Biochemist: The target is the anti-anti-sigma factor from Saccharothrix.

Target sequence: MNGVPEQHSPLSTRCRCEVRQGNARACIAVTGEIDLSNAEELARVVVDALRVHRPQRLRLDLDGVTFLGAAGARALLQGRIEADREGCALEIGSAGTRVEKVLALCGVRADPLPSGVRSGSV

Starting binder: SELEEAKREYEREEDEILDEMEEIVKNASSLSTREVERKIAEKMRELDELHLKFKRLRAELELAELQ

Structure prediction before any mutation:
Amino acid sequence: MNGVPEQHSPLSTRCRCEVRQGNARACIAVTGEIDLSNAEELARVVVDALRVHRPQRLRLDLDGVTFLGAAGARALLQGRIEADREGCALEIGSAGTRVEKVLALCGVRADPLPSGVRSGSV
Amino acid sequence: SELEEAKREYEREEDEILDEMEEIVKNASSLSTREVERKIAEKMRELDELHLKFKRLRAELELAELQ
């Protein structure tokens, strides 16, 4: 059997929850490339964390993300919508330079559009 | 290596698409919100396609290194 080349990291998530002063906080650390093949999995991980922990704040740590595509950006925006429905403040943590550009350009980091044109609202 | 060259070319092309998206936003004052969103979505599709092409090439080159 031929050897298999070293595979690139698939999407990986680790979720933690802790309570401080009566407030539940959750953090999901995300690693790998977020594309069409795994964006639904990311969305499900976010929803599951909201349901299981019922946190007041949920942070997504994207330091380990090496690519973020359109499907990934949509999954993050959907996660924000779901967090809002649960009364949870969703925070997007820092990311690498290229991922940060995608987050900004697709509106993942922006507040709701105030009165004019805003890039990247999905 | 051939793999390193492919990665550098991919990153150059990725940066070009990101720069074009930044220009769309920079010049958005003459466009409606819908037009900006449409243009950004088009560039994001280009980015997705570029990345898929790179993933395929990366896999081919890694397999070839086993020969």

Structural biologist: Every structure and effect here is predicted, and nothing rests on binding measurements.

Biochemist: Does H51F, in the binder's second helix, weaken the interaction?

Structural biologist: Yes, the predicted interaction weakens. Histidine lies against the target's E33 and F67. Phenylalanine keeps both and reaches D35, while the binder's E14 and L18 stop packing against the target's R98. A nonpolar ring probably suits those acidic neighbours poorly.

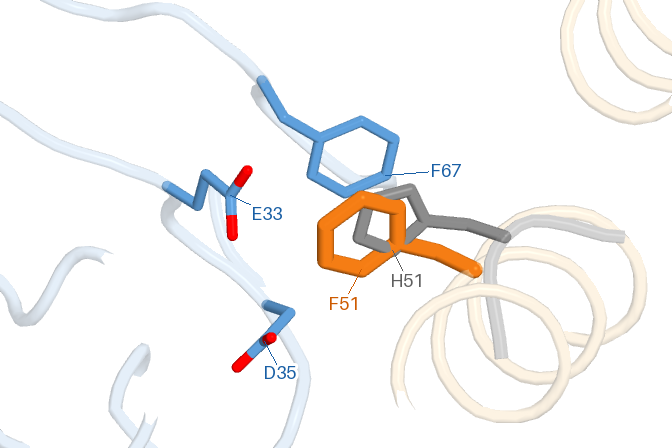
H51F beside the target's E33, D35 and F67, with the old side chain gray, the new one orange and target residues blue. In every panel, a dashed line is a polar contact in that particular model; the text counts only contacts that most of the models share.

Biochemist: What's the verdict on S29G, in the first helix?

Structural biologist: Favourable: predicted binding improves. Neither serine nor glycine touches the target consistently, so the contacts don't explain the gain. S29G is carried forward in the best design so far.

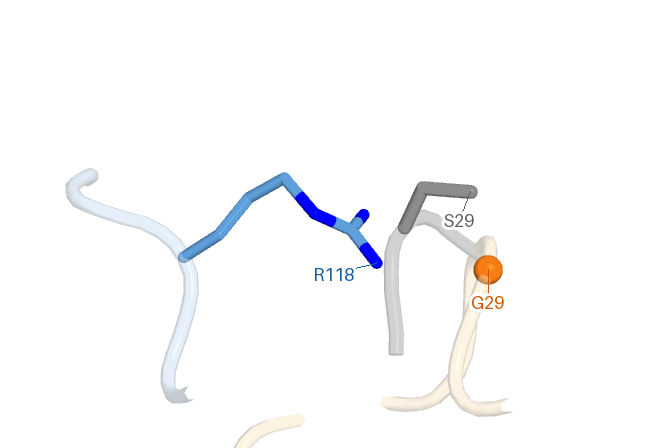
S29G, shown with the target's R118.

Biochemist: Does L18W, also in the first helix, help or hurt?

Structural biologist: It is predicted to hurt. Leucine rests against the target's R98 and K101; tryptophan adds V102 and L105, but the binder moves. Despite gains on the second helix, its D19 loses a salt bridge to the target's K101, and its M21 leaves L105. The ring may crowd its neighbours.

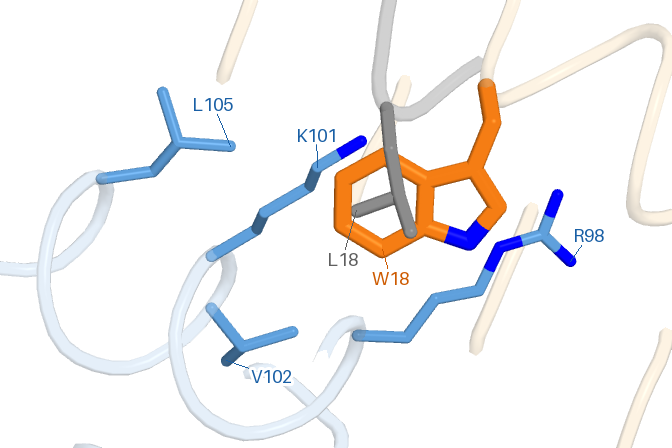
L18W with the target's R98, K101, V102 and L105.

Biochemist: Does I40Y, in the second helix, make the binder stick better?

Structural biologist: No, modelled binding is far worse. Isoleucine only grazes the target's L105, whereas tyrosine presses against it and hydrogen-bonds to its backbone. However, the binder's E22 and E62 lose packing against the target's K101 and H8, respectively. Perhaps the ring is hard to accommodate.

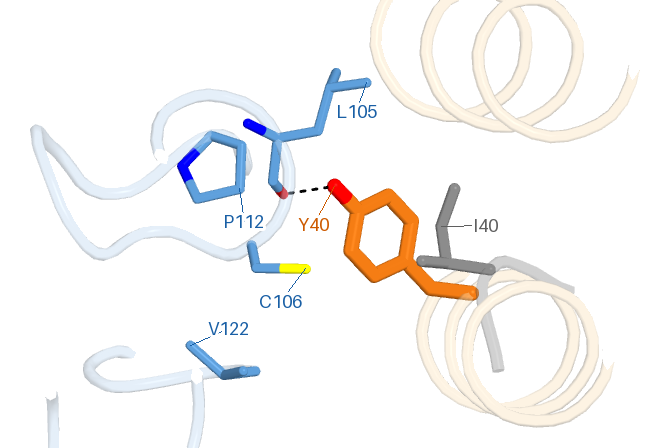
I40Y with the target's L105, C106, P112 and V122.

Biochemist: Is R58Y, farther along that helix, a stronger or weaker binder than the best design so far?

Structural biologist: A much weaker one, by prediction. Arginine forms a salt bridge with the target's E33 and leans on H8; tyrosine holds neither. The binder repositions, its K55 trades the target's D35 for E33, and its E62 lets go of H8. Losing the positive charge probably matters.

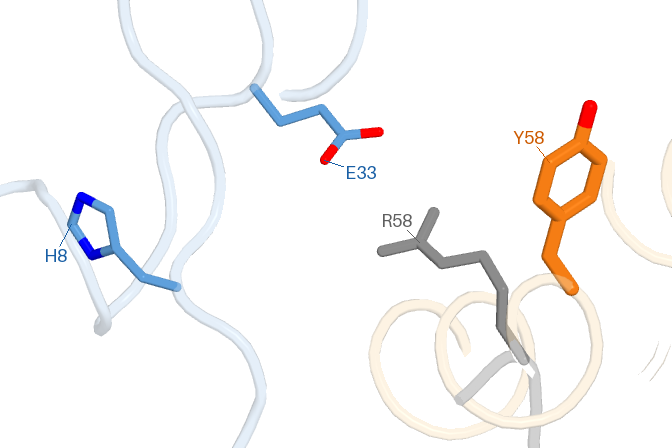
R58Y with the target's H8 and E33.

Biochemist: Could E22W, in the first helix, weaken the interaction?

Structural biologist: Yes, it is expected to weaken it greatly. Glutamate pairs with the target's K101 and touches L105. Tryptophan lies against A104 and L105 in an altered pose, and that greasy contact apparently cannot replace the salt bridge.

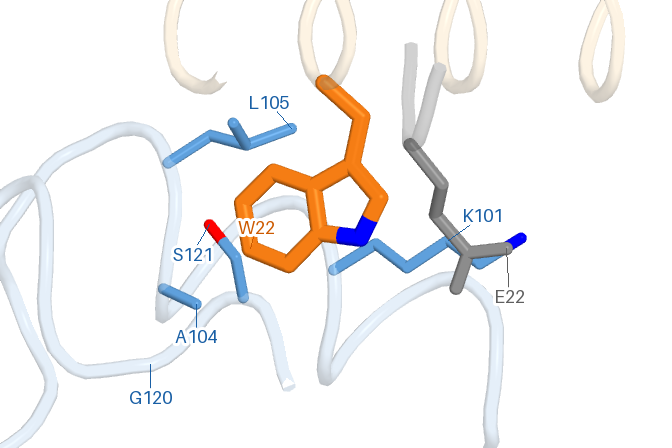
E22W with the target's K101, A104, L105, G120 and S121.

Biochemist: Does E11L, earlier in that helix, loosen the binder's hold?

Structural biologist: No, the predicted interaction is essentially unaffected. Both side chains rest against the target's R98, though the binder shifts and its E62 loses packing with the target's H8. Position 11 seems to need no charge.

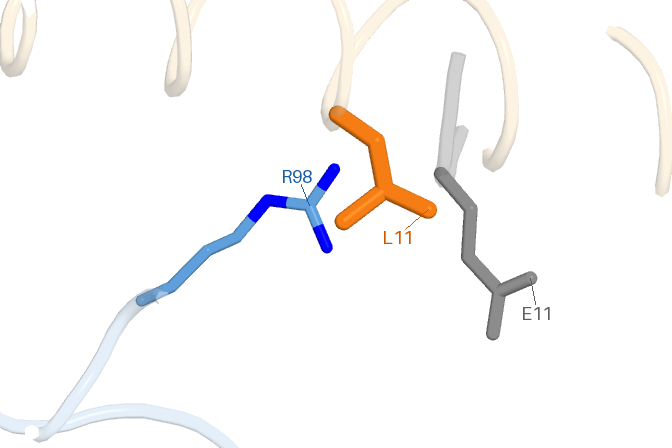
E11L beside the target's R98.

Biochemist: What's the verdict on I40M?

Structural biologist: Unfavourable, with weaker predicted binding. Methionine meets the target's L105 more fully than isoleucine does, but the binder's M44 loses the target's V102. As with tyrosine, extra contact here seems to cost contact elsewhere.

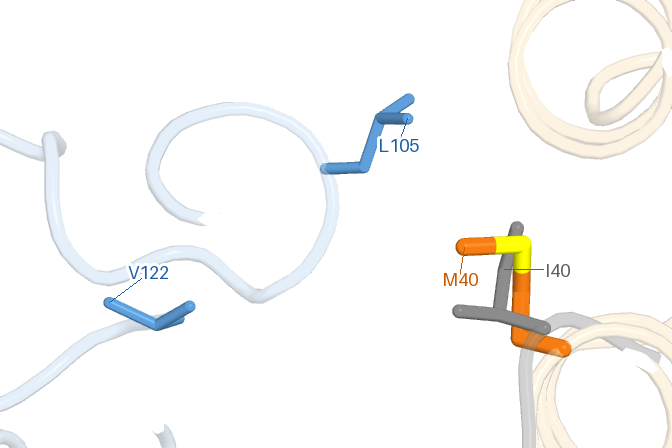
I40M with the target's L105 and V122.

Biochemist: Does M44W, in the second helix, help or hurt?

Structural biologist: It hurts badly in the prediction. Both residues meet the target's G69, A70, V102 and C106, but tryptophan displaces the binder. The binder's E22 loses the target's K101 salt bridge and L105 contact, and its E62 loses the hydrogen bond to H8. This largely nonpolar patch probably fits a flexible chain better than a broad ring.

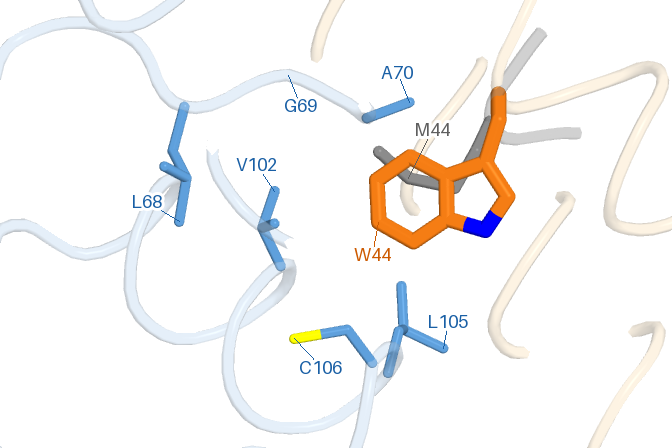
M44W with the target's L68, G69, A70, V102, L105 and C106.

Biochemist: Does R58L improve the binder's grip?

Structural biologist: No, computed binding is much worse. Leucine keeps neither of arginine's target partners, E33 and H8. The pose changes, and the binder's E62 also leaves H8. Like tyrosine, leucine has no charge to offer E33.

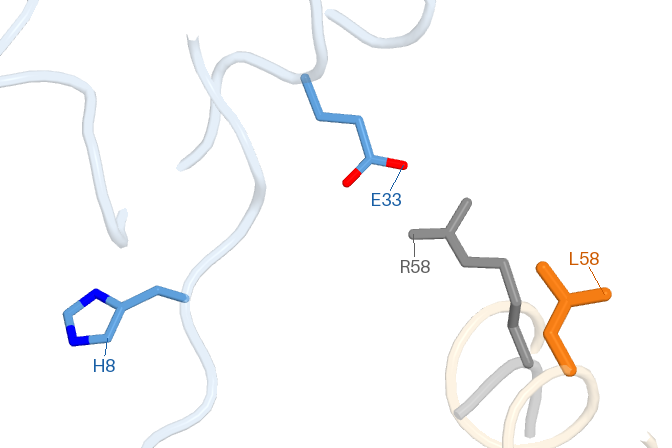
R58L with the target's H8 and E33.

Biochemist: Which describes E22Y, a stronger binder or a weaker one?

Structural biologist: A far weaker one, as modelled. Tyrosine retains the target's L105 but gives up K101. Both aromatic replacements lose that salt bridge, which suggests the negative charge is valuable.

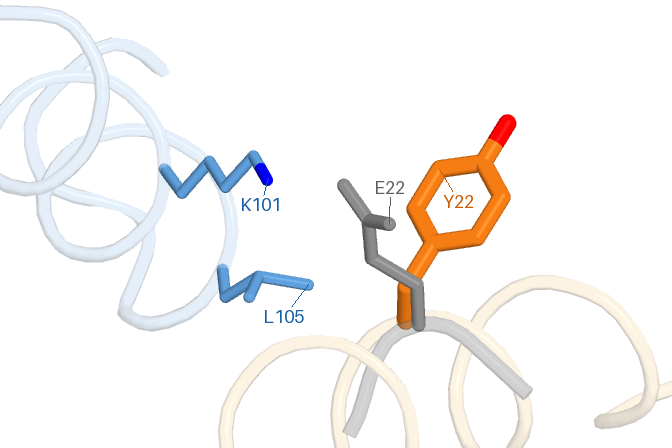
E22Y with the target's K101 and L105.

Biochemist: Could R58S weaken the interaction?

Structural biologist: Yes, the predicted weakening is large. Serine reaches neither E33 nor H8 on the target. Again the binder's K55 switches from the target's D35 to E33, and its E62 loses H8. Since a small residue fares badly too, the missing arginine explains these results better than crowding does.

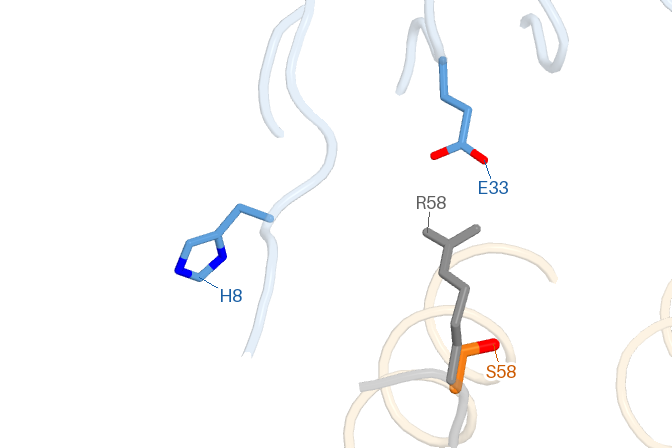
R58S with the target's H8 and E33.

Biochemist: Does the neighbouring edit A59D weaken the interaction?

Structural biologist: No, predicted binding barely changes. Alanine has no lasting target contact, while aspartate hydrogen-bonds to the target's H8. The binder shifts and its R58 and E62 stop packing against that histidine, so gain and loss may cancel.

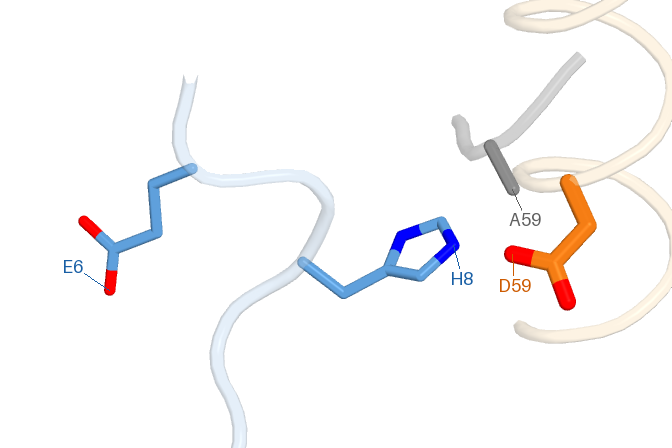
A59D with the target's E6 and H8.

Biochemist: What's the verdict on E14Q, in the first helix?

Structural biologist: Neutral: computed binding is about the same. Glutamine keeps glutamate's contact with the target's R98 but loses the salt bridge. The binder's D15 also pairs with R98, which may make this charge dispensable.

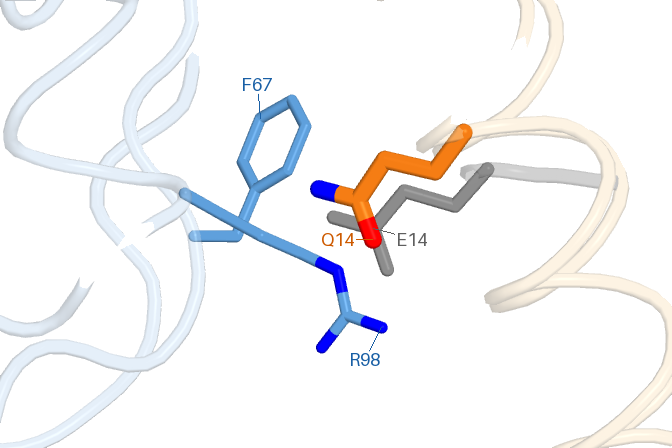
E14Q with the target's F67 and R98.

Biochemist: Does I40E help or hurt?

Structural biologist: It helps, by prediction. Where isoleucine skims the target's L105, glutamate lies against L105 and C106. The binder resettles: its I24 and M44 gain the target's L105, and its V25 gains A104, although its E14, E22 and R58 each lose some packing. Glutamate forms no salt bridge, so the benefit may come from the new seating. I40E joins S29G in the best design so far.

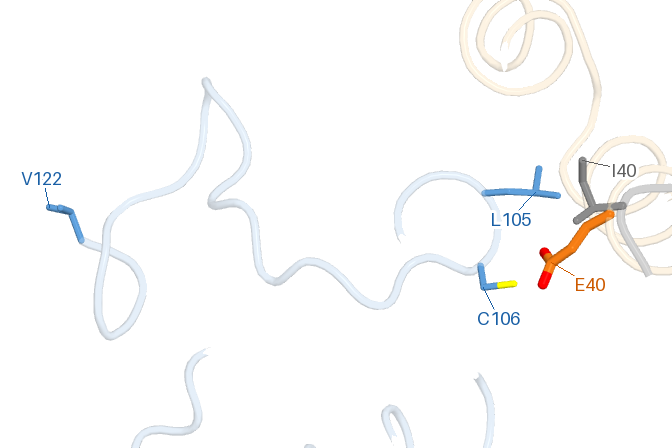
I40E with the target's L105, C106 and V122.

Biochemist: With I40E in place, does R58S make the binder stick better?

Structural biologist: No, predicted binding is again far worse. Arginine now lies against the target's R14, despite their like charges, and still bridges to E33. Serine loses both. The binder moves, and its V25, E40 and H51 lose packing with the target's A104, C106 and E33, respectively. The salt bridge seems to outweigh any repulsion.

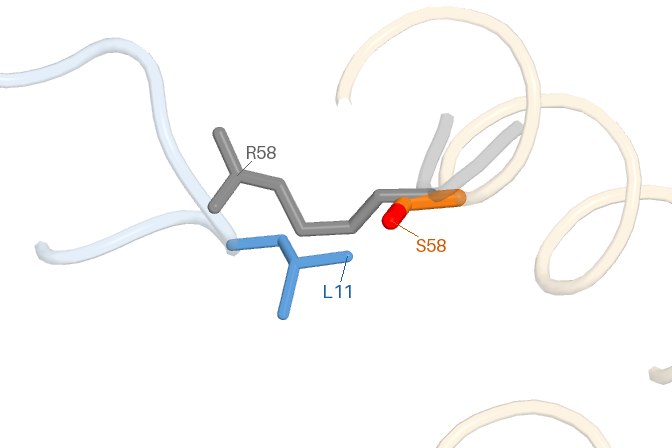
R58S with the target's L11, the old binder laid onto the new pose.

Biochemist: On this same background, is H51F stronger or weaker?

Structural biologist: Much weaker, in the model. Histidine now hydrogen-bonds to the target's E33, besides touching it and F67. Phenylalanine keeps the packing and adds D35 but cannot make that bond, which may explain the larger penalty here. The binder's E40 also loses the target's C106.

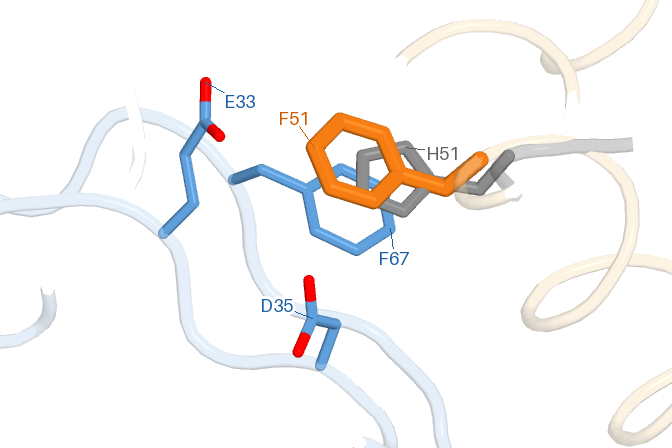
H51F with the target's E33, D35 and F67, the old binder laid onto the new pose.

Biochemist: Could Y10S, in the first helix, weaken the interaction?

Structural biologist: Yes, it is expected to weaken it sharply. Tyrosine only brushes the target's F67, and serine makes no stable contact. The binder's H51 gains the target's D35, but its E14 swaps the R98 salt bridge for packing, its I24 loses L105 and its V25 loses A104. So faint a direct contact hardly explains the drop; tyrosine may support the binder's own structure.

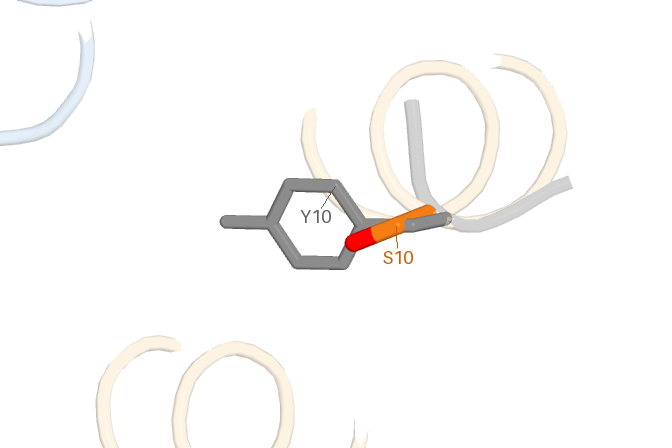
Y10S, the old binder laid onto the new pose, with no target residue close enough to draw.

Biochemist: Which design is best overall?

Structural biologist: The one carrying S29G and I40E. It is predicted to bind far better than the start, with a confidently modelled interface.

Final binder: SELEEAKREYEREEDEILDEMEEIVKNAGSLSTREVERKEAEKMRELDELHLKFKRLRAELELAELQ

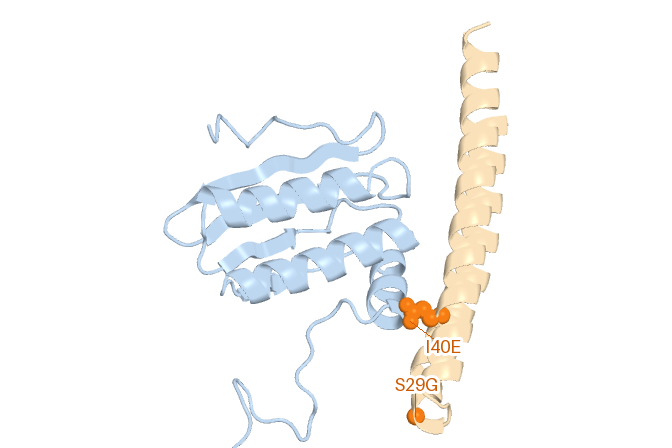
The final complex, with the target pale blue, the binder pale orange and side chains that differ from the start as orange spheres.

Biochemist: What does this target want from a binder?

Structural biologist: The predictions favour a nonpolar centre flanked by charge pairs. The binder's M21, I24, V25 and M44 gather around the target's L105, and its L47 covers F67. On the binder, keep leucine at 18 and methionine at 44, where tryptophan does worse. Glutamate is favoured at 40, over isoleucine, methionine or tyrosine, and glycine over serine at 29.

Around that centre, the predictions favour an acid at binder position 22 for the target's K101, with arginine at 58 and a hydrogen-bonding histidine at 51 for the target's E33. The binder's Y10 is worth keeping despite its slight contact, while positions 11, 14 and 59 tolerate the edits tried. Avoid adding bulky rings at the interface or trading those key polar partners for extra packing.